The surface that this nanobody covers on bacterial 5-hydroxyisourate hydrolase is a patch of strands and adjoining loops that includes the end of the enzyme's chain. All structures and effects on binding described here are computed, and none has been measured.

Target sequence: MKTKNFFIVLMLAIASVSFAQEAKYQLSSHILDITKGEPAPNVKISLSKQDLKGKWTLIDEKITDANGRIPDFLKETKEGNHNGIYKLTYFTEPYFTKLNQTSFYPFIEVVFEIKDGKHYHVPITLSAFGYATYRGN

Starting nanobody: EVQLVESGGGLVQAGGSLRLSCAASGSILNAYLVGWYRQAPGKQRVVVASIFLRGRTEYSNSVKGRFTISRDNAKNTVYLQMNSLKPEDTAVYYCWLYYDDSGTYWGQGTQVTVSS

This is the structural model for those sequences.
């Protein structure tokens, strides 16, 4: 839950900065299986960036952890920014196959733009026949 | 840690009504989703009703038109009004919260039994 951060009361001011103390990442995602009310672990998510001609280049590919999360897309560096148009592709079909369910979606793509240095959280809520996405915290 | 305590369950005759309440130990204002789930004997726990942060509600087909979910952010409480109850509604009902940054929280559940 929030045990890692938790030694750590002097850390409430520091807890809001605790991710900033180590490696800082500008983009995160999460998958919630809303039918079950549970995170969706072990789901592959790829991240691609679009160039000026509209071509997609794969940047990263990770698997959701036990909490259904990928916290560590787009590592921040002092030399540049991550502004641009991105696509997250959620490879959800194997998740449903393991549940003996058929999903309407072979995969789900979410396109969004990063325009500043703020953190972006781009999750989905998911069922076999519907999804929603939003900009979270 | 947010703790959730359900109340209002019990035994009721078919056609009757019950109102479930769920008191949260912390603020529910920033929960992206609040919901009620149920687990009938021998079945998986599944969503019954949910409220999104901006107020949109969703219901499973089996309860639509009979159940109403609501929330009172000032009291940190979630409600489920259950009308026209059927024996098939017999289950343990769980209050549930989803926070985008910290995940999901479950209550311990309250039994609802609908006699024919």
């Amino acid at each position: 839950m929030k045990t890692k951060n938790f030694f750590i009361v002097l850390m409430l001011a520091i807890a809001s900065v605790s991710f900033a103390q180590e490696a800082k990442y500008q983009l995160s995602s999460h998958i919630l299986d809303i039918t079950k009310g549970e995170p969706a672990p072990n789901v592959k998510i790829s991240l691609s960036k679009q160039d000026l001609k509209g071509k997609w280049t794969l940047i990263d590919e990770k698997i959701t952890d036990a909490n259904g999360r990928i916290p560590d897309f787009l590592k921040e560096t002092k030399e540049g920014n991550h502004n641009g148009i991105y696509k997250l592709t959620y490879f959800t079909e194997p998740y449903f196959t393991k549940l003996n369910q058929t999903s309407f979606y072979p995969f789900i793509e979410v396109v969004f733009e990063i325009k500043d240095g703020k953190h972006y959280h781009v999750p989905i809520t998911l069922s076999a026949f519907g999804y929603a996405t939003y900009r979270g915290n | 840690e947010v703790q959730l305590v359900e109340s209002g369950g019990g035994l009721v005759q078919a056609g009757g009504s019950l109102r479930l309440s769920c008191a949260a130990s912390g603020s529910i204002l920033n929960a992206y989703l609040v919901g009620w789930y149920r687990q009938a004997p021998g079945k998986q726990r599944v969503v019954v009703a949910s409220i999104f942060l901006r107020g949109r509600t969703e219901y499973s087909n089996s309860v639509k038109g009979r159940f109403t979910i609501s929330r009172d952010n000032a009291k940190n409480t979630v409600y489920l009004q259950m009308n026209s109850l059927k024996p098939e509604d017999t289950a343990v009902y769980y209050c549930w919260l989803y926070y985008d940054d910290s995940g999901t929280y479950w209550g311990q559940g309250t039994q609802v039994t609908v006699s024919s």

Numbering runs sequentially along each chain and follows no antibody scheme. The target's strands contribute H30, L32, G37, E38, R69, H121 and T125, and its loops supply I34 to K36, P123, and Y134 to N137. Each variant is made from the baseline, the best design up to that point.

What does Y98Q do in the binder's CDR3, where the tyrosine hydrogen-bonds to target H30 and rests against H30 and L32? It is predicted to impair binding greatly and is dropped. No reliable bound arrangement emerges, which suggests that a flexible amide cannot stand in for the broad ring.

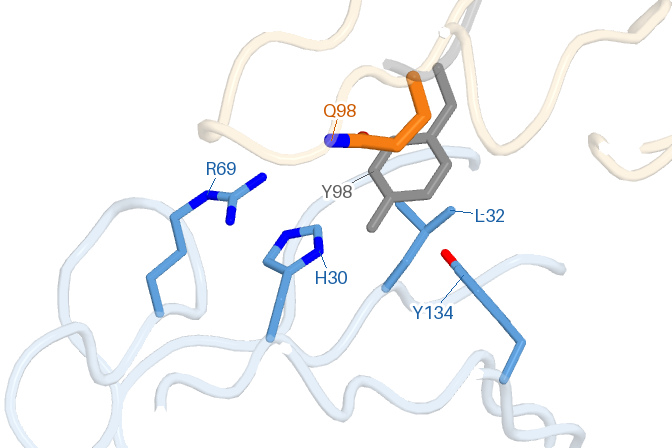
Y98Q is shown with the old side chain in gray, the new one in orange, and target H30, L32, R69 and Y134 in blue. Each close-up shows one of several predicted models, with close polar atoms joined by dashes; the description keeps to bonds found in a majority of the models.

How does S102W fare, given that this CDR3 serine only grazes target R69? The variant is a poorer predicted binder, so serine stays. Tryptophan makes the same faint contact, leaving the decline unexplained.

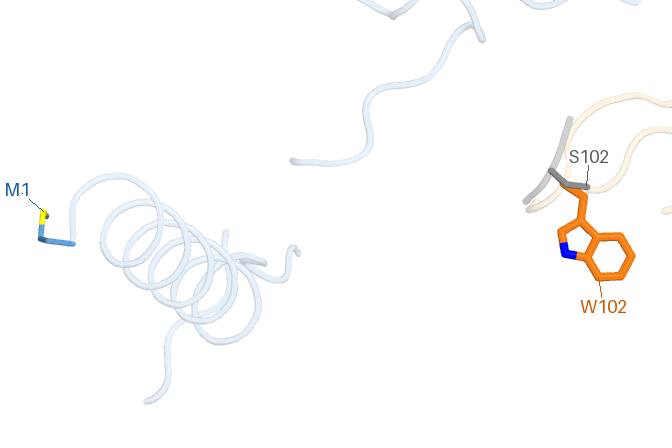
S102W is shown with target M1.

Binder D100, in CDR3, hydrogen-bonds to target H121, Y134 and the backbone of N137, lies against Y134, and bonds to R69 through its own backbone. What follows from D100S? The variant is less likely to bind, by the model, and is set aside. Serine still lies against Y134 and its backbone bonds to R69 and H121, but the carboxylate's hydrogen bonds are gone, probably accounting for the loss.

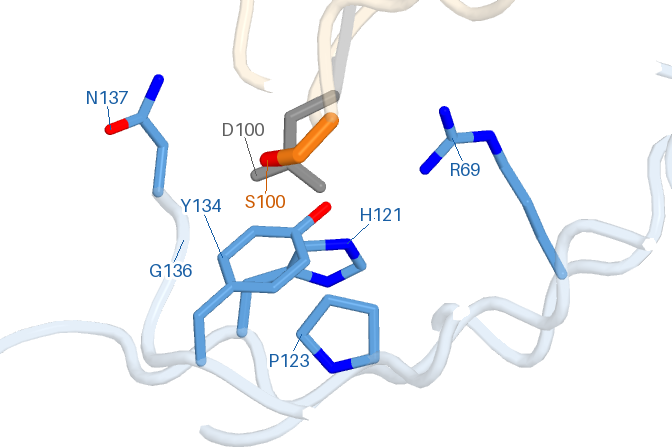
D100S is shown with target R69, H121, Y134 and N137.

What if D100Y puts an aromatic ring among those same polar partners? The result is far inferior by the score, and aspartate remains. The binder cannot be placed with confidence, perhaps because the ring is too bulky and cannot accept hydrogen bonds as a carboxylate does.

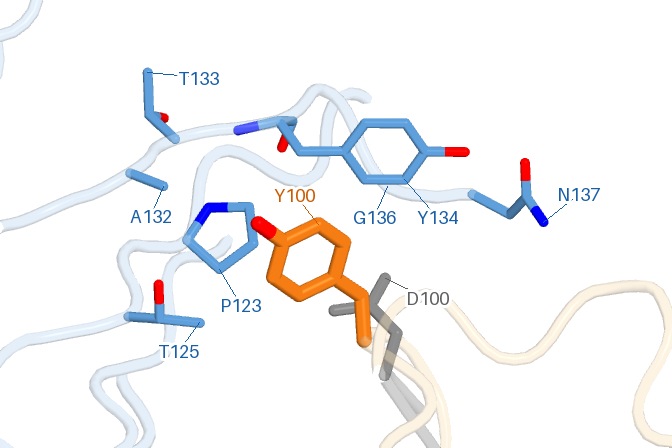
D100Y is shown with target P123, T125, Y134 and N137.

What comes of pairing Y98I with Y99L, when binder Y98 meets target H30 and L32 and its neighbor Y99 just brushes R69? The pair makes a much poorer predicted binder and is discarded. There is no dependable complex to inspect. Aliphatic side chains may fit less well than the rings, though neither replacement can be singled out here.

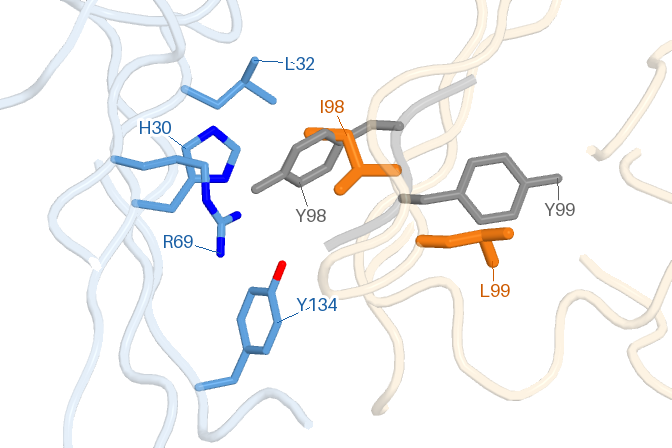
Y98I and Y99L are shown with target H30, L32, R69 and Y134.

Binder L29, in CDR1, has no lasting contact with the target. What is the effect of L29S? It is predicted to improve binding and enters the baseline. Serine also stays clear of the target, while binder F52 in CDR2 now meets target A132. The benefit may be indirect, through the way CDR1 sits.

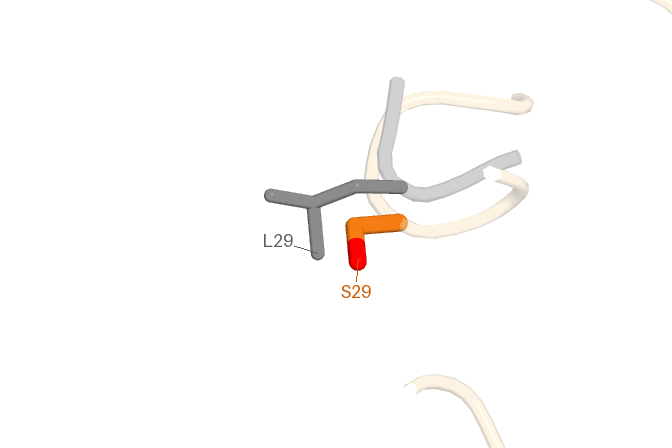
L29S is shown with no target residue near enough to draw.

How do D100G and S102T act together, replacing the binder aspartate that bonds to target R69, H121, Y134 and N137 and the serine that skims R69? By the model, this variant is far less likely to bind, and the baseline stands. Glycine offers only a backbone bond to H121, threonine brushes H30, and binder T104 gains a bond to the backbone of target G37. The missing carboxylate is a plausible cause, although the pair does not isolate it.

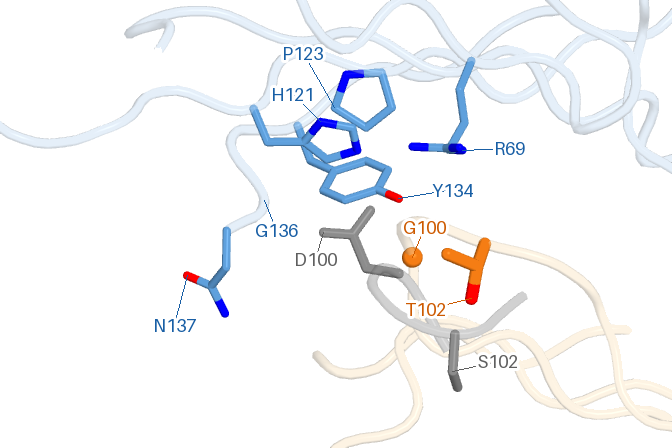
D100G and S102T are shown with target R69, H121, Y134 and N137.

Binder Y32, in CDR1, leans on target Y134, which D100 also touches. What happens with Y32W plus D100G? The combination is predicted to impair binding severely and is not kept. Tryptophan reaches target T125 as well as Y134, while glycine again bonds only to H121. Any benefit from the larger ring seems too small to offset the lost aspartate.

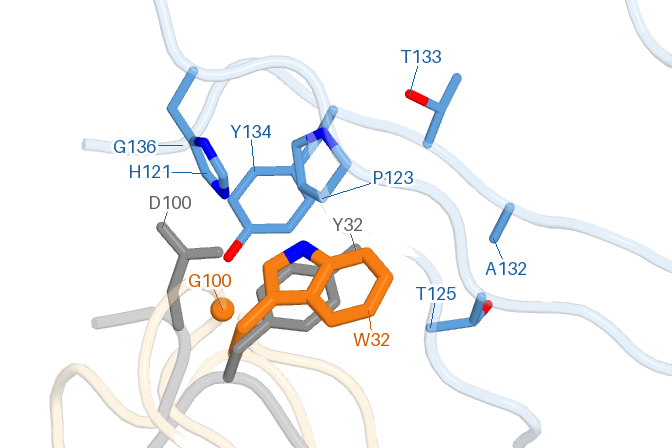
Y32W and D100G are shown with target H121, P123, T125 and Y134.

What does S50G do in CDR2, where the binder's serine lightly touches target I34? It is inferior by the score, so serine is retained. Glycine makes no persistent contact, and binder F52 leaves target A132. The small side chain may help support this face of the nanobody.

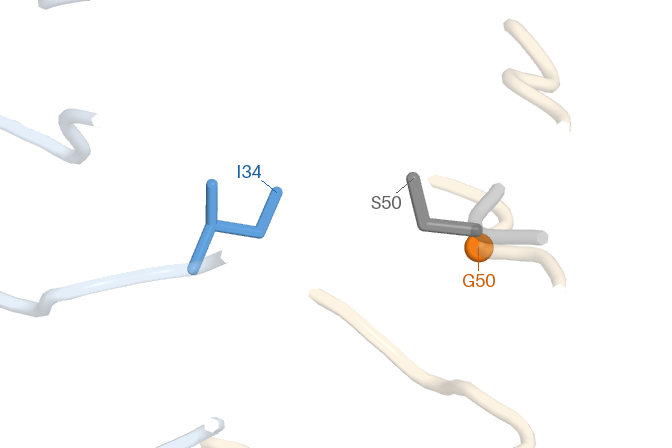
S50G is shown with target I34.

How does S102T fare alone, at the binder serine that grazes target R69? Predicted binding is essentially unchanged, and the baseline stays. Threonine grazes R69 too, and binder F52 loses target A132 at no evident cost. This points to D100G as the damaging half of the earlier pairing with S102T.

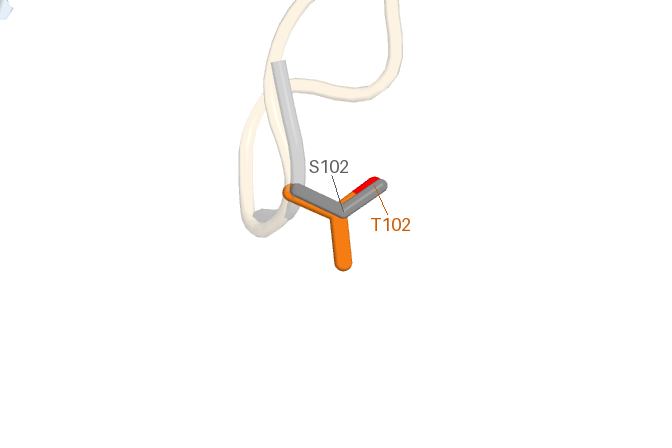
S102T is shown with no target residue within drawing range.

What if Y32L exchanges the binder ring lying against target Y134 for a branched aliphatic chain? This gives a poorer predicted binder and is dropped. Leucine still meets Y134, but binder L33 loses its packing against target I34, and D100 loses its hydrogen bond to Y134. The shorter side chain may unsettle its neighbors.

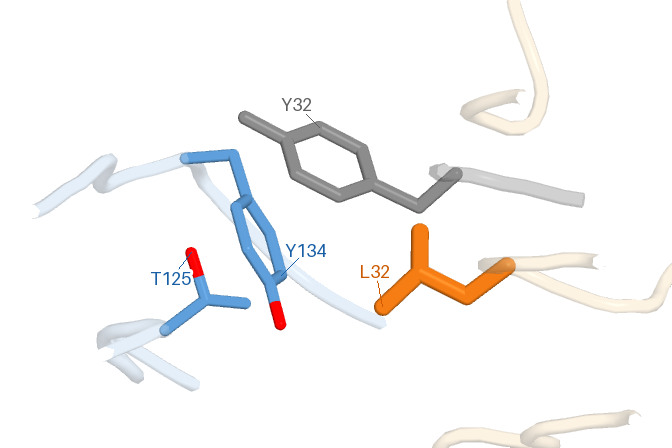
Y32L is shown with target T125 and Y134.

What does D100G do by itself, at the binder position linked to target R69, H121, Y134 and N137? The variant is far inferior by the score and is rejected. No trustworthy bound structure results. Serine, tyrosine and glycine have all fallen short here, consistent with a preference for a compact hydrogen-bond acceptor, and glycine may also loosen the loop.

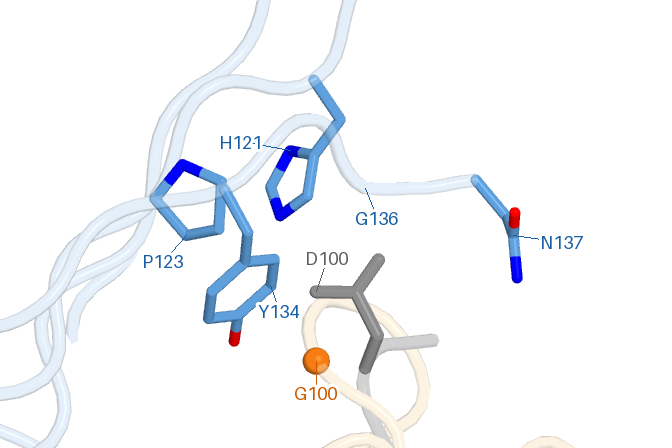
D100G is shown with target H121, P123, Y134 and N137.

Binder N30, in CDR1, makes no stable contact with the target. How does N30S turn out? It is about as likely to bind as the baseline, by the model, and is not adopted. Serine is likewise out of contact, which probably explains the tolerance, and binder F52 again parts from target A132.

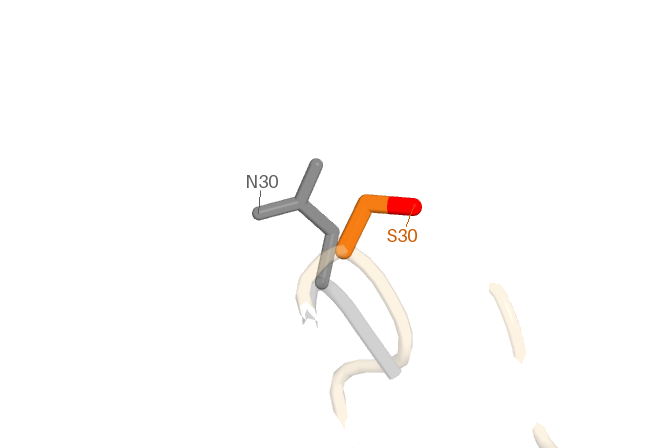
N30S is shown with no target residue close enough to appear.

What results from G103R, at a CDR3 glycine in glancing contact with target R69? The variant is a better predicted binder and becomes the baseline. Arginine itself only brushes R69, but binder Y98 shifts from target H30 to T125 and Y134, D100 gains a bond between its backbone and that of target N137, and F52 leaves A132. Replacing a flexible glycine may favor a different loop shape, since attraction between the two arginines is an unlikely explanation.

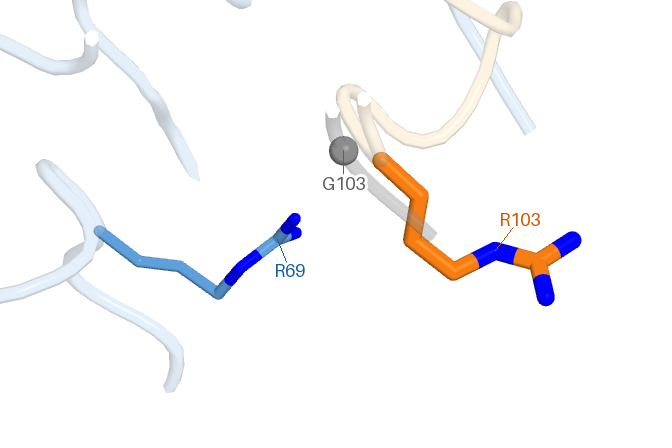
G103R is shown with target R69.

In this baseline, binder S102 sits against target H30 and hydrogen-bonds to H121. What does S102N change? It is predicted to impair binding, and serine stays. Asparagine keeps those contacts and adds a bond to target Y134, while binder F52 regains A132, so the contacts do not explain the result. Given the outcomes with threonine and tryptophan, a small hydroxyl side chain may simply suit the loop.

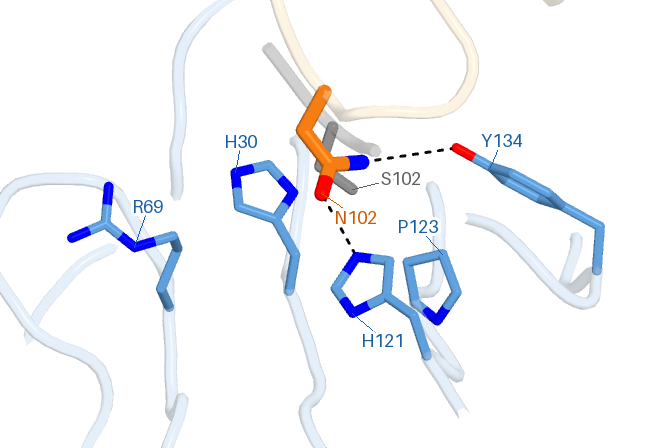
S102N is shown with target H30, R69, H121 and Y134.

Binder Y98 now lies against target L32, T125 and Y134 and hydrogen-bonds to Y134. How does Y98I fare alone? It is much less likely to bind, by the model, and tyrosine is kept. Isoleucine touches only L32. Like glutamine, it presumably lacks the reach and flat surface needed to span this patch.

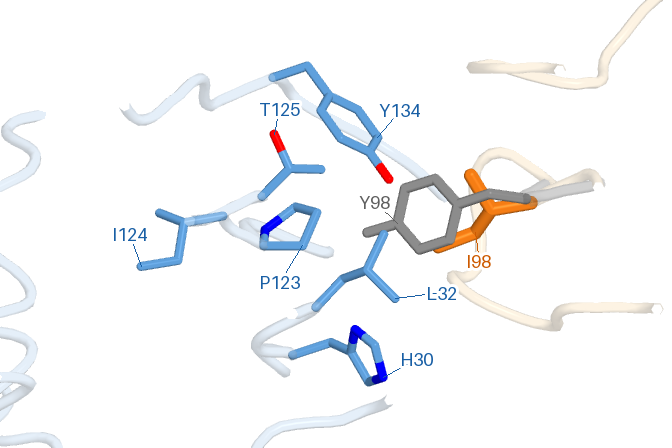
Y98I is shown with target H30, L32, T125 and Y134.

What happens when Y32R and L33I replace the CDR1 residues resting on target Y134 and I34, respectively? The pair is superior by the score and is carried forward. Arginine still lies against Y134, while isoleucine only skims I34 and T125. Binder F52 now packs against I34, and D100 gains packing and a backbone hydrogen bond with Y134 while losing its backbone bond to N137. Arginine's flat, charged tip may suit an aromatic partner as leucine does not, but neither replacement can be credited alone.

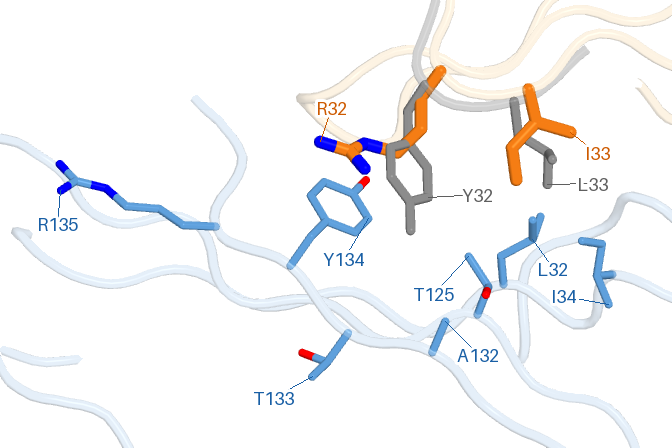
Y32R and L33I are shown with target I34, T125 and Y134.

This last variant is the best overall. It carries L29S, Y32R, L33I and G103R, has a confidently modelled interface, and is a far better predicted binder than the starting nanobody.

Final sequence: EVQLVESGGGLVQAGGSLRLSCAASGSISNARIVGWYRQAPGKQRVVVASIFLRGRTEYSNSVKGRFTISRDNAKNTVYLQMNSLKPEDTAVYYCWLYYDDSRTYWGQGTQVTVSS

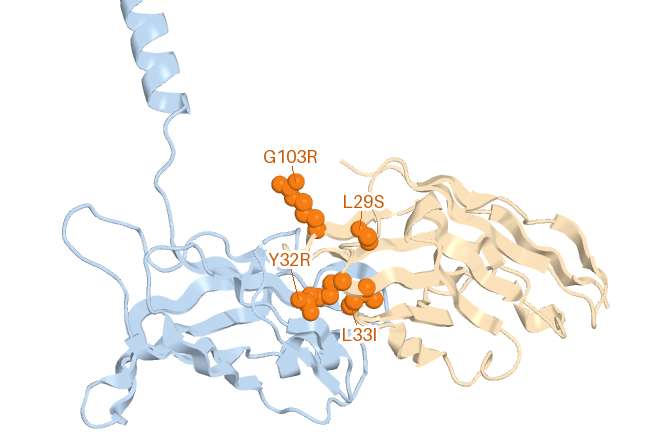
The whole final complex is shown with the target in pale blue, the binder in pale orange, and side chains that differ from the start as orange spheres.

The predictions favor a binder that holds both the target's stretch from L32 to G37 and the area around Y134. Along that stretch, binder Y37, V47 and W96 combine packing with hydrogen bonds to the target's backbone, helped by the rings of F52 and W106, although none of these positions is varied here. Around target Y134, the favored binder residues are tyrosine at 98, aspartate at 100, and a long, flat-ended side chain at 32, best seen as arginine alongside I33. The aspartate's advantage comes from earlier baselines, and in the final complex it is the backbone of binder D101 that bonds to target R69 and H121.

The predictions also favor a small hydroxyl side chain at binder position 102, beside target H30 and H121, together with serine at 29 and arginine at 103, both of which probably act indirectly. They argue against removing the ring at 98, putting glycine, serine or tyrosine at 100, and using tryptophan or asparagine at 102, leucine at 32 or glycine at 50.